The target is mitochondrial adrenodoxin-like protein 1.

Target sequence: MARAALQRGKVHFITSEGEKIDVKATEGDTMLDLAQRYDIDLECACEGSLACSTCHVICEPDYYDKMEEPSDEENDMLDLAFGLTETSRLGCQIEMSEELDGLTVRIPSATRNLRVDGSKPTHH

Starting nanobody, numbered sequentially along the chain: QLQLVESGGGLVQAGGSMRLSCAASRNLNNFVMGWHRQAPGKQRELVAKIISGQTDYADSVKGRFTISRDNTKNTVYLQMNSLKVEDTAVYYCAAIDLEEMEYYWGQGTQVTVSS

The predicted pose of the binder on its target:
């Protein structure tokens, strides 16, 4: 393993409960790989096979713009995600690179809409 | 609602230094704070950000700019050293709500670096 010769980047995870977890990433690690390695609660029912949308993450917008565009397969699966946003990706499809050093991703909460009483915030 | 007000911009000679401040209307603990800039005719770009004490910088400013924050004053700073003409831009304070990952923007402050 030539790990000692590789540059390591930073990724910041915001968990579904709002905890901030900072991890070290090697080029090529997916956000799913990192979550599994650091025991961060990110689901992926299809284990990264693009057959589900459970590994949905919300990306910091400036870093989203630096990513390679999602494939048609990813976009089709993303359309099924709960709580889709303009910067949503599937965590199994985002590979760490030097350009993405410092990326922040948020893991959506499955119950957030219920806690907001089914309405959008109007005075925040 | 988060309001952000920038100050400290102006005219500076190349090689000089300047500090920008961004006062926030509330506690910053649940936000990623950052500075972006937009030069005439260009797209807005991230310059620096800070989350829980971790900082990230654009390659073009590494080693010259430092972002910091003072939580007791709800204020974020950008210390800019060794300024270059290409640093001329409107600088915007930005906050990302960690729950929604949506931006809040200040009105911007002009920084002009003369040769």
């Amino acid at each position: 393993m030539a790990r000692a010769a590789l540059q390591r980047g930073k990724v910041h995870f915001i968990t579904s409960e709002g905890e901030k977890i900072d991890v070290k990433a090697t080029e090529g690690d997916t956000m799913l790989d990192l979550a599994q390695r650091y025991d961060i609660d990110l689901e992926c029912a299809c284990e990264g096979s693009l057959a589900c949308s459970t590994c949905h993450v919300i990306c910091e917008p400036d870093y989203y713009d630096k990513m390679e565009e999602p494939s048609d397969e990813e976009n089709d699966m993303l359309d099924l995600a709960f709580g889709l946003t303009e910067t949503s990706r599937l965590g199994c499809q985002i590979e760490m690179s030097e350009e993405l050093d410092g990326l922040t991703v948020r893991i959506p909460s499955a119950t957030r809409n219920l806690r907001v009483d089914g309405s959008k915030p109007t005075h925040h | 609602q988060l309001q952000l007000v920038e100050s400290g911009g102006g005219l500076v000679q190349a090689g000089g230094s300047m500090r920008l401040s961004c006062a926030a209307s509330r506690n910053l603990n649940n936000f990623v704070m950052g500075w972006h800039r937009q030069a005439p005719g260009k797209q807005r770009e991230l310059v620096a950000k800070i989350i829980s004490g971790q900082t990230d910088y654009a390659d073009s400013v590494k080693g010259r700019f430092t972002i910091s924050r003072d939580n007791t004053k709800n204020t974020v700073y950008l210390q800019m050293n060794s300024l270059k003409v290409e640093d001329t831009a409107v600088y915007y304070c930005a906050a990302i709500d960690l729950e929604e990952m949506e931006y809040y923007w200040g009105q911007g402050t002009q920084v002009t670096v003369s040769s």

All structures and binding effects described here are computed predictions, and none has been measured.

Step 1 combines S52F in CDR2 with E99Y in CDR3, and the pair is predicted to destabilize the complex. In the starting design, which serves as the parent until something beats it, Ser52 hydrogen bonds to target Lys20 and the backbone of Glu99 to target Arg106. The mutant cannot be placed reliably. Phenylalanine lacks serine's hydroxyl, but either new ring could be responsible.

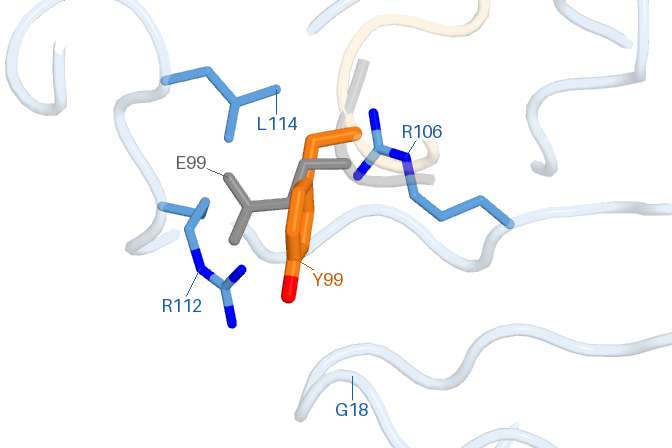
E99Y near target Gly18, Arg106 and Arg112, with the old side chain in gray, the new one in orange and target residues in blue. These views use one predicted model apiece and draw its polar contacts as dashes; the text counts only contacts that most of the models share.

Step 2, I51N in CDR2, is also predicted to destabilize the complex. The parent's Ile51 rests against target His12, while the asparagine variant has no dependable binding geometry. A smaller, polar amide probably covers the histidine ring less well than a branched hydrocarbon does.

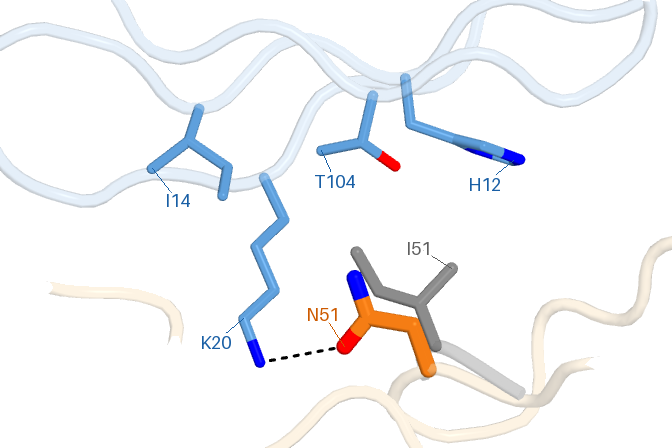
I51N with target His12, Ile14, Lys20 and Thr104.

In step 3, the CDR2 mutation K49V gives a predicted destabilization. The binder's Lys49 forms a salt bridge with target Glu60 and hydrogen bonds to target Thr104 and the Gly102 backbone. The mutant's contacts are uncertain, but a short, uncharged valine side chain can supply none of these polar interactions.

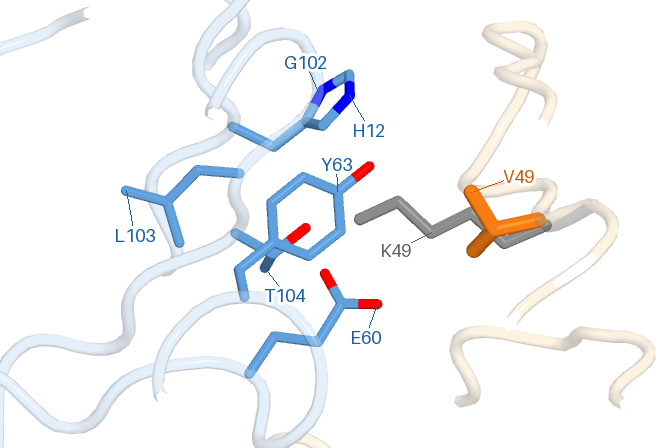
K49V laid onto the parent's pose, among target Glu60, Tyr63, Gly102 and Thr104.

Step 4 pairs D56R in CDR2 with E99D, and the complex is predicted to be less stable. The parent's Asp56 makes a salt bridge to target Lys10 and a hydrogen bond to target His12. Arginine reverses the charge beside that lysine, while E99D shortens a residue that interacts through its backbone. No trustworthy arrangement emerges, and the two effects cannot be separated.

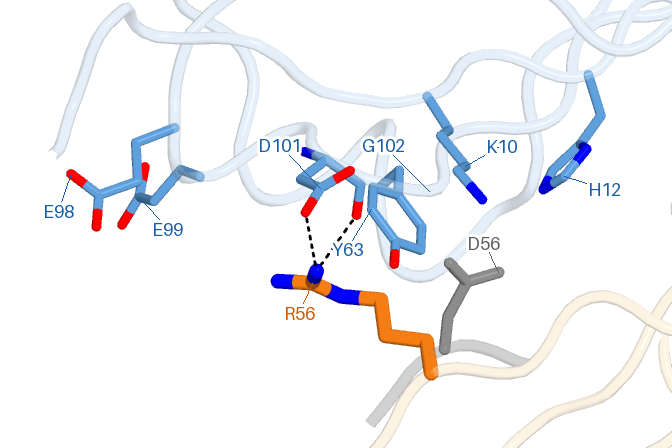
D56R beside target Lys10, His12, Asp101 and Gly102.

Step 5 makes L98E in CDR3, which is predicted to destabilize the complex. The binder's Leu98 lies against target Ile14 and Lys20, with its backbone hydrogen bonded to target Arg106. Glutamate might seem a match for those basic neighbours, yet the variant finds no clear placement. The likely cost is putting a charge where leucine covered a nonpolar patch.

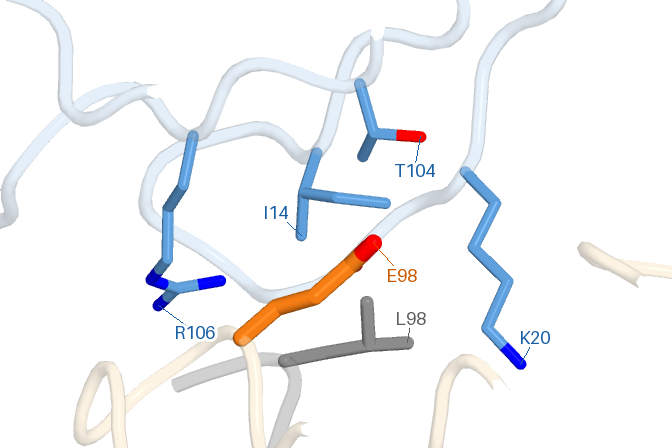
L98E superimposed on the parent's pose, with target Ile14, Lys20 and Arg106.

Step 6 is D56Y, and it is predicted to stabilize the complex strongly. Although Asp56 paired with target Lys10, it also sat near the negative charge of target Asp101. Tyrosine gives up the salt bridge, still hydrogen bonds to target His12, and lays its ring against His12, Asp101 and Gly102. Relief of repulsion and broader packing plausibly both contribute.

The neighbours adjust too. Binder Lys49 gains contact with target Gly102, binder Ile51 reaches target Thr104, and binder Gln54 hydrogen bonds to target Lys10. The binder loses its hydrogen bonds from Lys49 to target Thr104 and from the Thr55 backbone to target Lys10, along with the contact of framework Leu46 with target Tyr63. The D56Y design becomes the parent.

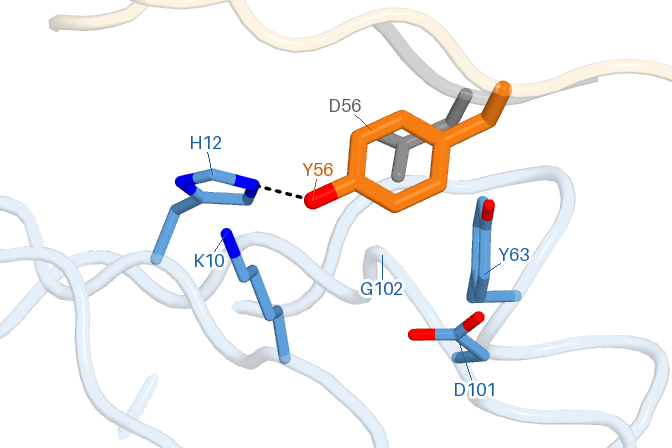
D56Y with target Lys10, His12, Asp101 and Gly102.

Step 7 brings L98Q and M101Y into CDR3, with a large predicted destabilization. In the parent, Leu98 covers target Ile14 and Lys20, and Met101 fits among target Ile58, Cys59, Glu60, Thr104 and Arg106. Glutamine adds polarity, and a rigid tyrosine may not fit where flexible methionine does. Either could matter, and the mutant's binding mode is unresolved.

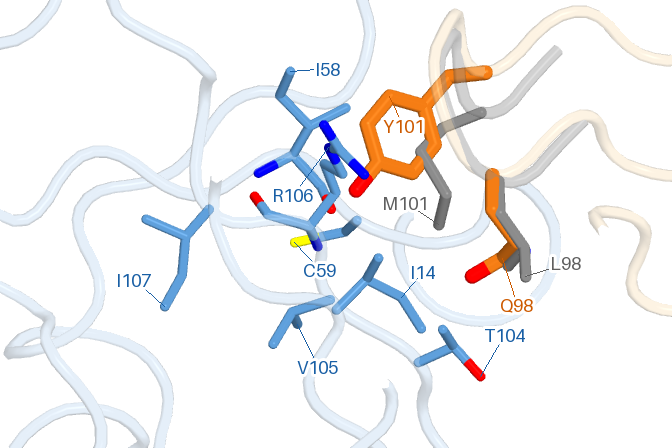
M101Y and L98Q laid onto the parent's pose, near target Ile14, Ile58, Thr104 and Arg106.

For step 8, Y56L, the prediction is a much less stable complex. Leucine cannot reproduce the tyrosine's hydrogen bond to target His12 or offer a flat ring to target Asp101 and Gly102, and the variant has no reliable pose. Since leucine is also neutral, removing the original negative charge seems insufficient to explain tyrosine's advantage.

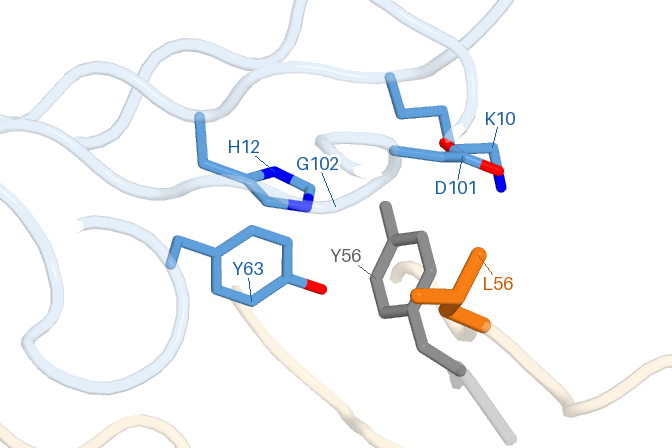
Y56L beside target His12, Asp101 and Gly102.

In step 9, the CDR3 mutations I96F and M101P together are predicted to destabilize the complex severely. The parent's Ile96 touches target Glu60, next to the surface that binder Met101 covers. Phenylalanine may crowd this spot, while proline removes methionine's reach and constrains the loop backbone. The model is too uncertain to show either effect, so neither mutation can be singled out.

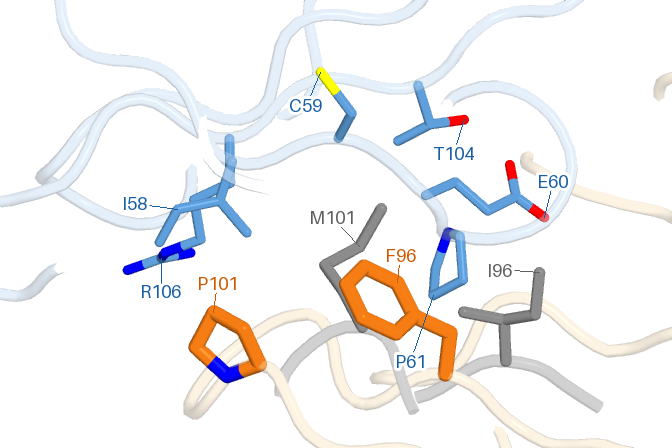
M101P and I96F with target Ile58, Glu60, Pro61 and Arg106.

Step 10, S52G, is predicted to destabilize the complex greatly. The parent's Ser52 only grazes target Lys20 and Asp22, so its contacts do not explain the size of the effect. The glycine variant cannot be positioned with confidence, and one possibility is that it makes CDR2 too flexible.

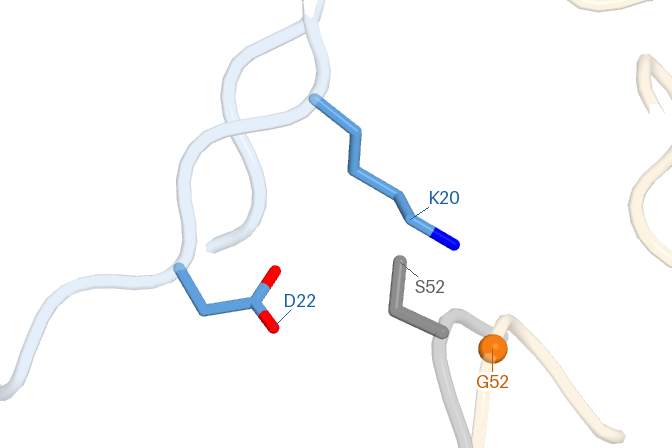
S52G near target Lys20 and Asp22.

Step 11 puts S52K at the same site, and a large destabilization is again predicted. The new lysine lies against target Lys20 without forming a salt bridge to target Asp22. Binder Lys49, Ile51 and Met101 lose their contacts with target Gly102, Thr104 and Glu60, respectively. Taken with glycine, this suggests that the position suits a small side chain that still restrains the loop.

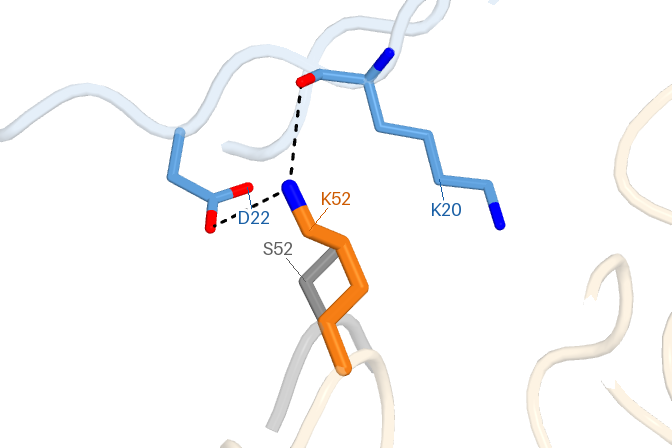
S52K with target Lys20 and Asp22.

With Y56S in step 12, the complex is predicted to be far less stable. Serine keeps a hydroxyl but has neither the reach nor the surface that tyrosine presents to target His12, Asp101 and Gly102. Its own contacts remain undetermined. Together with the leucine result, this points to the value of the whole phenol side chain.

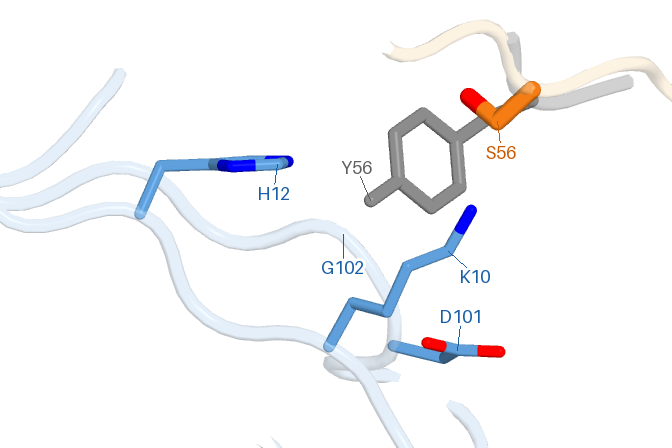
Y56S near target Lys10, His12, Asp101 and Gly102.

Step 13 makes K49R, which is predicted to destabilize the complex. Arginine preserves the lysine's salt bridge to target Glu60 and its hydrogen bond to the target Gly102 backbone, and adds hydrogen bonds to target Tyr63 and Thr104. It no longer packs against Gly102, and binder Met101 trades contact with target Glu60 for Val105. These changes do not readily explain the outcome, a reminder that extra hydrogen bonds need not improve predicted binding.

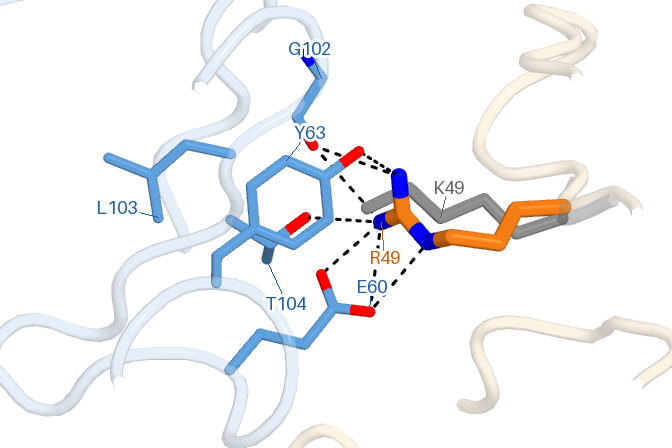
K49R among target Glu60, Tyr63, Gly102 and Thr104.

Step 14 combines F31Y in CDR1 with Q54D in CDR2 and is predicted to stabilize the complex. The parent's Gln54 hydrogen bonds to target Lys10 and touches target His12. Aspartate packs against both and forms a salt bridge with Lys10, although it also lies near the like-charged target Asp22. Elsewhere, binder Tyr103 loses contact with target Asp62.

The salt bridge is an appealing explanation, because it gives Lys10 an acidic partner again after D56Y removed one. Neither ring at binder position 31 touches the target consistently, but an indirect effect of F31Y cannot be excluded, so the gain belongs to the pair. Both mutations join D56Y in the parent.

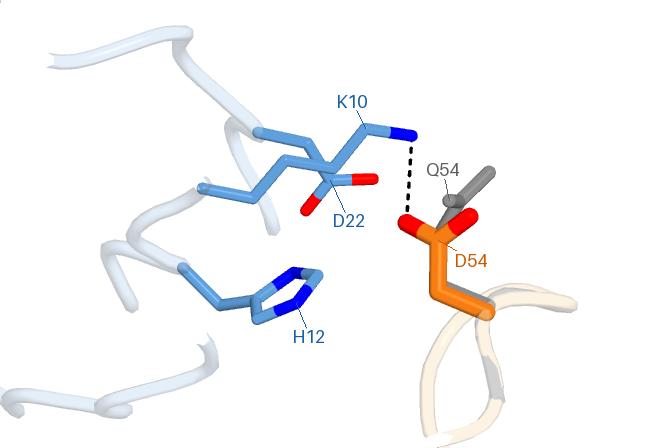
Q54D with target Lys10, His12 and Asp22.

Step 15, E99R, leaves predicted stability essentially unchanged. The parent's Glu99 has only a glancing contact with target Arg106, and the new arginine hydrogen bonds to that residue through its backbone. Tolerance of a charge reversal suggests that this side chain contributes little. The parent keeps Glu99.

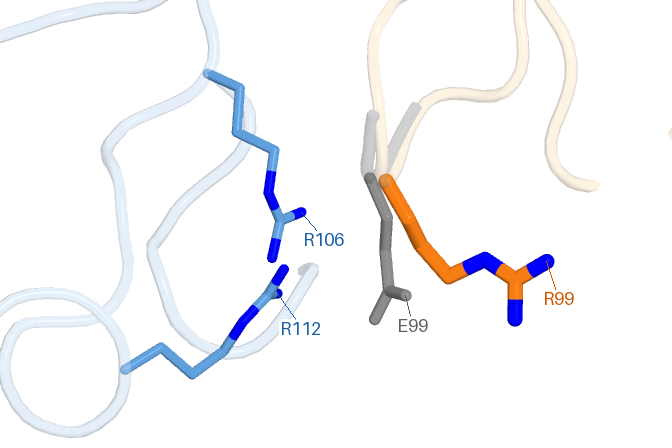
E99R near target Arg106 and Arg112.

In step 16, I51R is predicted to destabilize the complex sharply. It replaces the compact isoleucine on target His12 with a long, charged side chain, and no convincing pose results. Since asparagine was also unfavorable, the simplest reading is that this spot needs nonpolar packing.

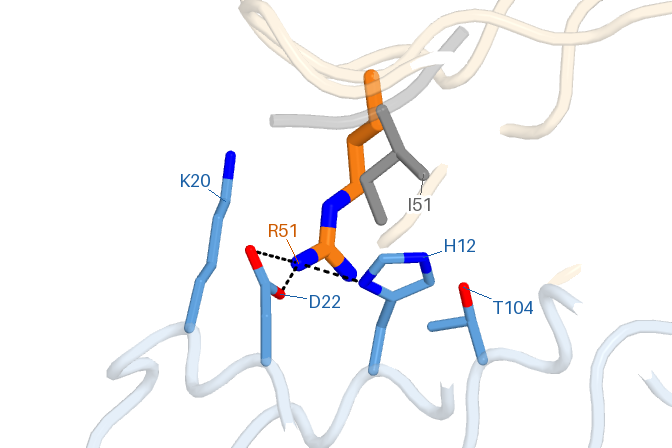
I51R beside target His12, Lys20, Asp22 and Thr104.

Step 17 tries E99L, which is predicted neither to stabilize nor to destabilize the complex appreciably. Leucine just brushes target Gly18 and Arg106, much as glutamate brushes Arg106. Acidic, basic and hydrophobic residues thus fare alike here, as expected at the rim of an interface. The mutation is not carried forward.

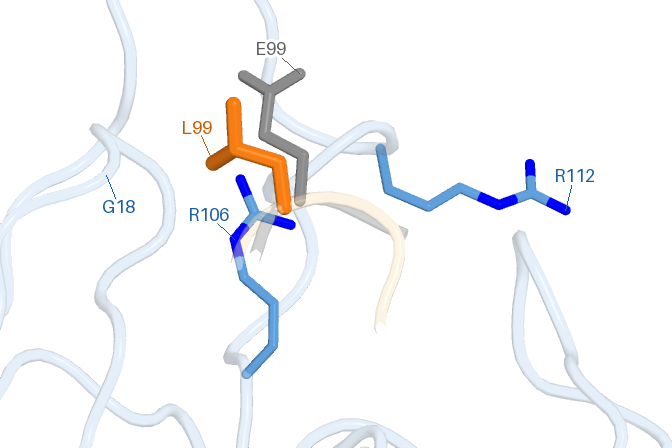
E99L with target Gly18, Arg106 and Arg112.

Step 18 joins Y56K with L98I, and the predicted destabilization is large. The new Lys56 makes a salt bridge to target Asp101 but lacks tyrosine's interactions with target His12 and Gly102. Binder Ile98 still touches target Ile14 but no longer target Lys20. Among the shifts elsewhere, binder Glu99 gains a salt bridge to target Arg106, and binder Asp54 stops packing against target Lys10. The added ion pairs apparently cannot replace the lost packing, though the cost cannot be divided between the mutations.

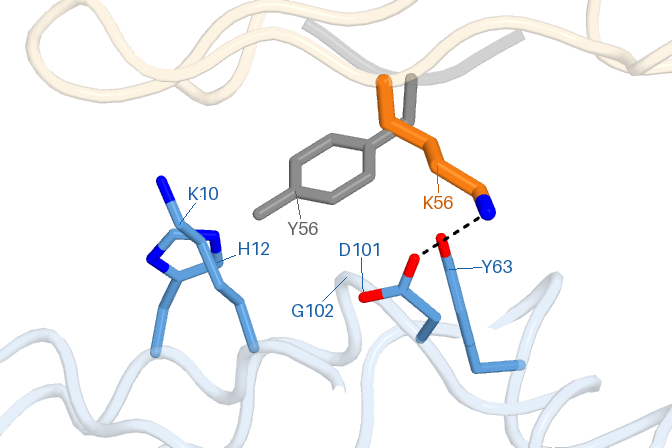
Y56K near target Lys10, His12, Asp101 and Gly102.

Step 19, I96L, is predicted to stabilize the complex. Both isomers rest against target Glu60, and the contact changes appear elsewhere: binder Ser52 gains a hydrogen bond to target Asp22, binder Met101 contacts target Cys59, and binder Tyr103 returns to target Asp62. Moving the side chain's branch away from the backbone may let the nanobody settle more closely. The mutation is kept.

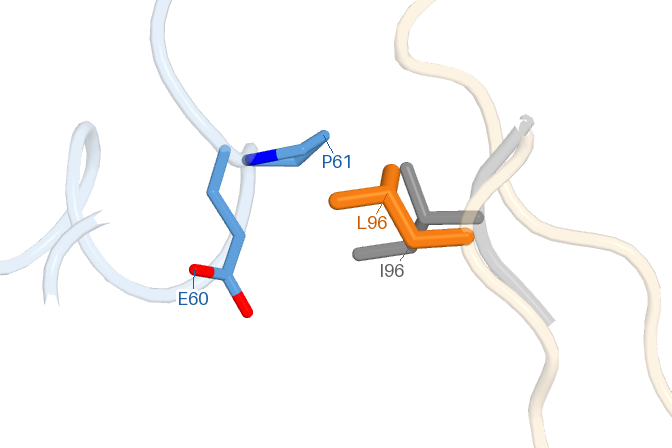
I96L beside target Glu60 and Pro61.

The best design overall carries F31Y, Q54D, D56Y and I96L. Its interface is modelled with confidence, and its complex is predicted to be far more stable than the starting one.

Final sequence: QLQLVESGGGLVQAGGSMRLSCAASRNLNNYVMGWHRQAPGKQRELVAKIISGDTYYADSVKGRFTISRDNTKNTVYLQMNSLKVEDTAVYYCAALDLEEMEYYWGQGTQVTVSS

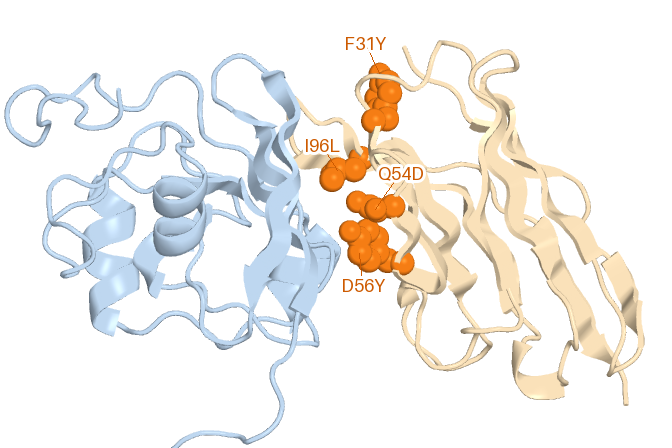
The whole final complex, with the target in pale blue, the binder in pale orange and the side chains that differ from the start as orange spheres.

Against this target, the predictions favor a CDR2 that surrounds target His12. Tyrosine at binder position 56 is the clearest preference, supplying both a hydrogen bond and a broad ring surface that aspartate, leucine and serine do not match. Position 51 favors nonpolar isoleucine, and position 52 favors serine over glycine or lysine. The preferred charges have specific partners: binder Lys49 pairs with target Glu60, where even arginine does worse, and binder Asp54 pairs with target Lys10, though it was only tested alongside F31Y.

In CDR3, the predictions favor aliphatic side chains: leucine at 96 against target Glu60, leucine at 98 over target Ile14 and Lys20, and methionine at 101 across the target strands bearing Ile58 and Thr104, although that methionine was only replaced in double mutants. Position 99 is permissive. Binder Asn29 contacts target Lys20, and binder His36 and Tyr103 hydrogen bond to target Asp62, but these positions were not varied. The main things to avoid are polar or charged residues at 51, an acid at 98, losing the lysine at 49, and trading away the tyrosine ring at 56.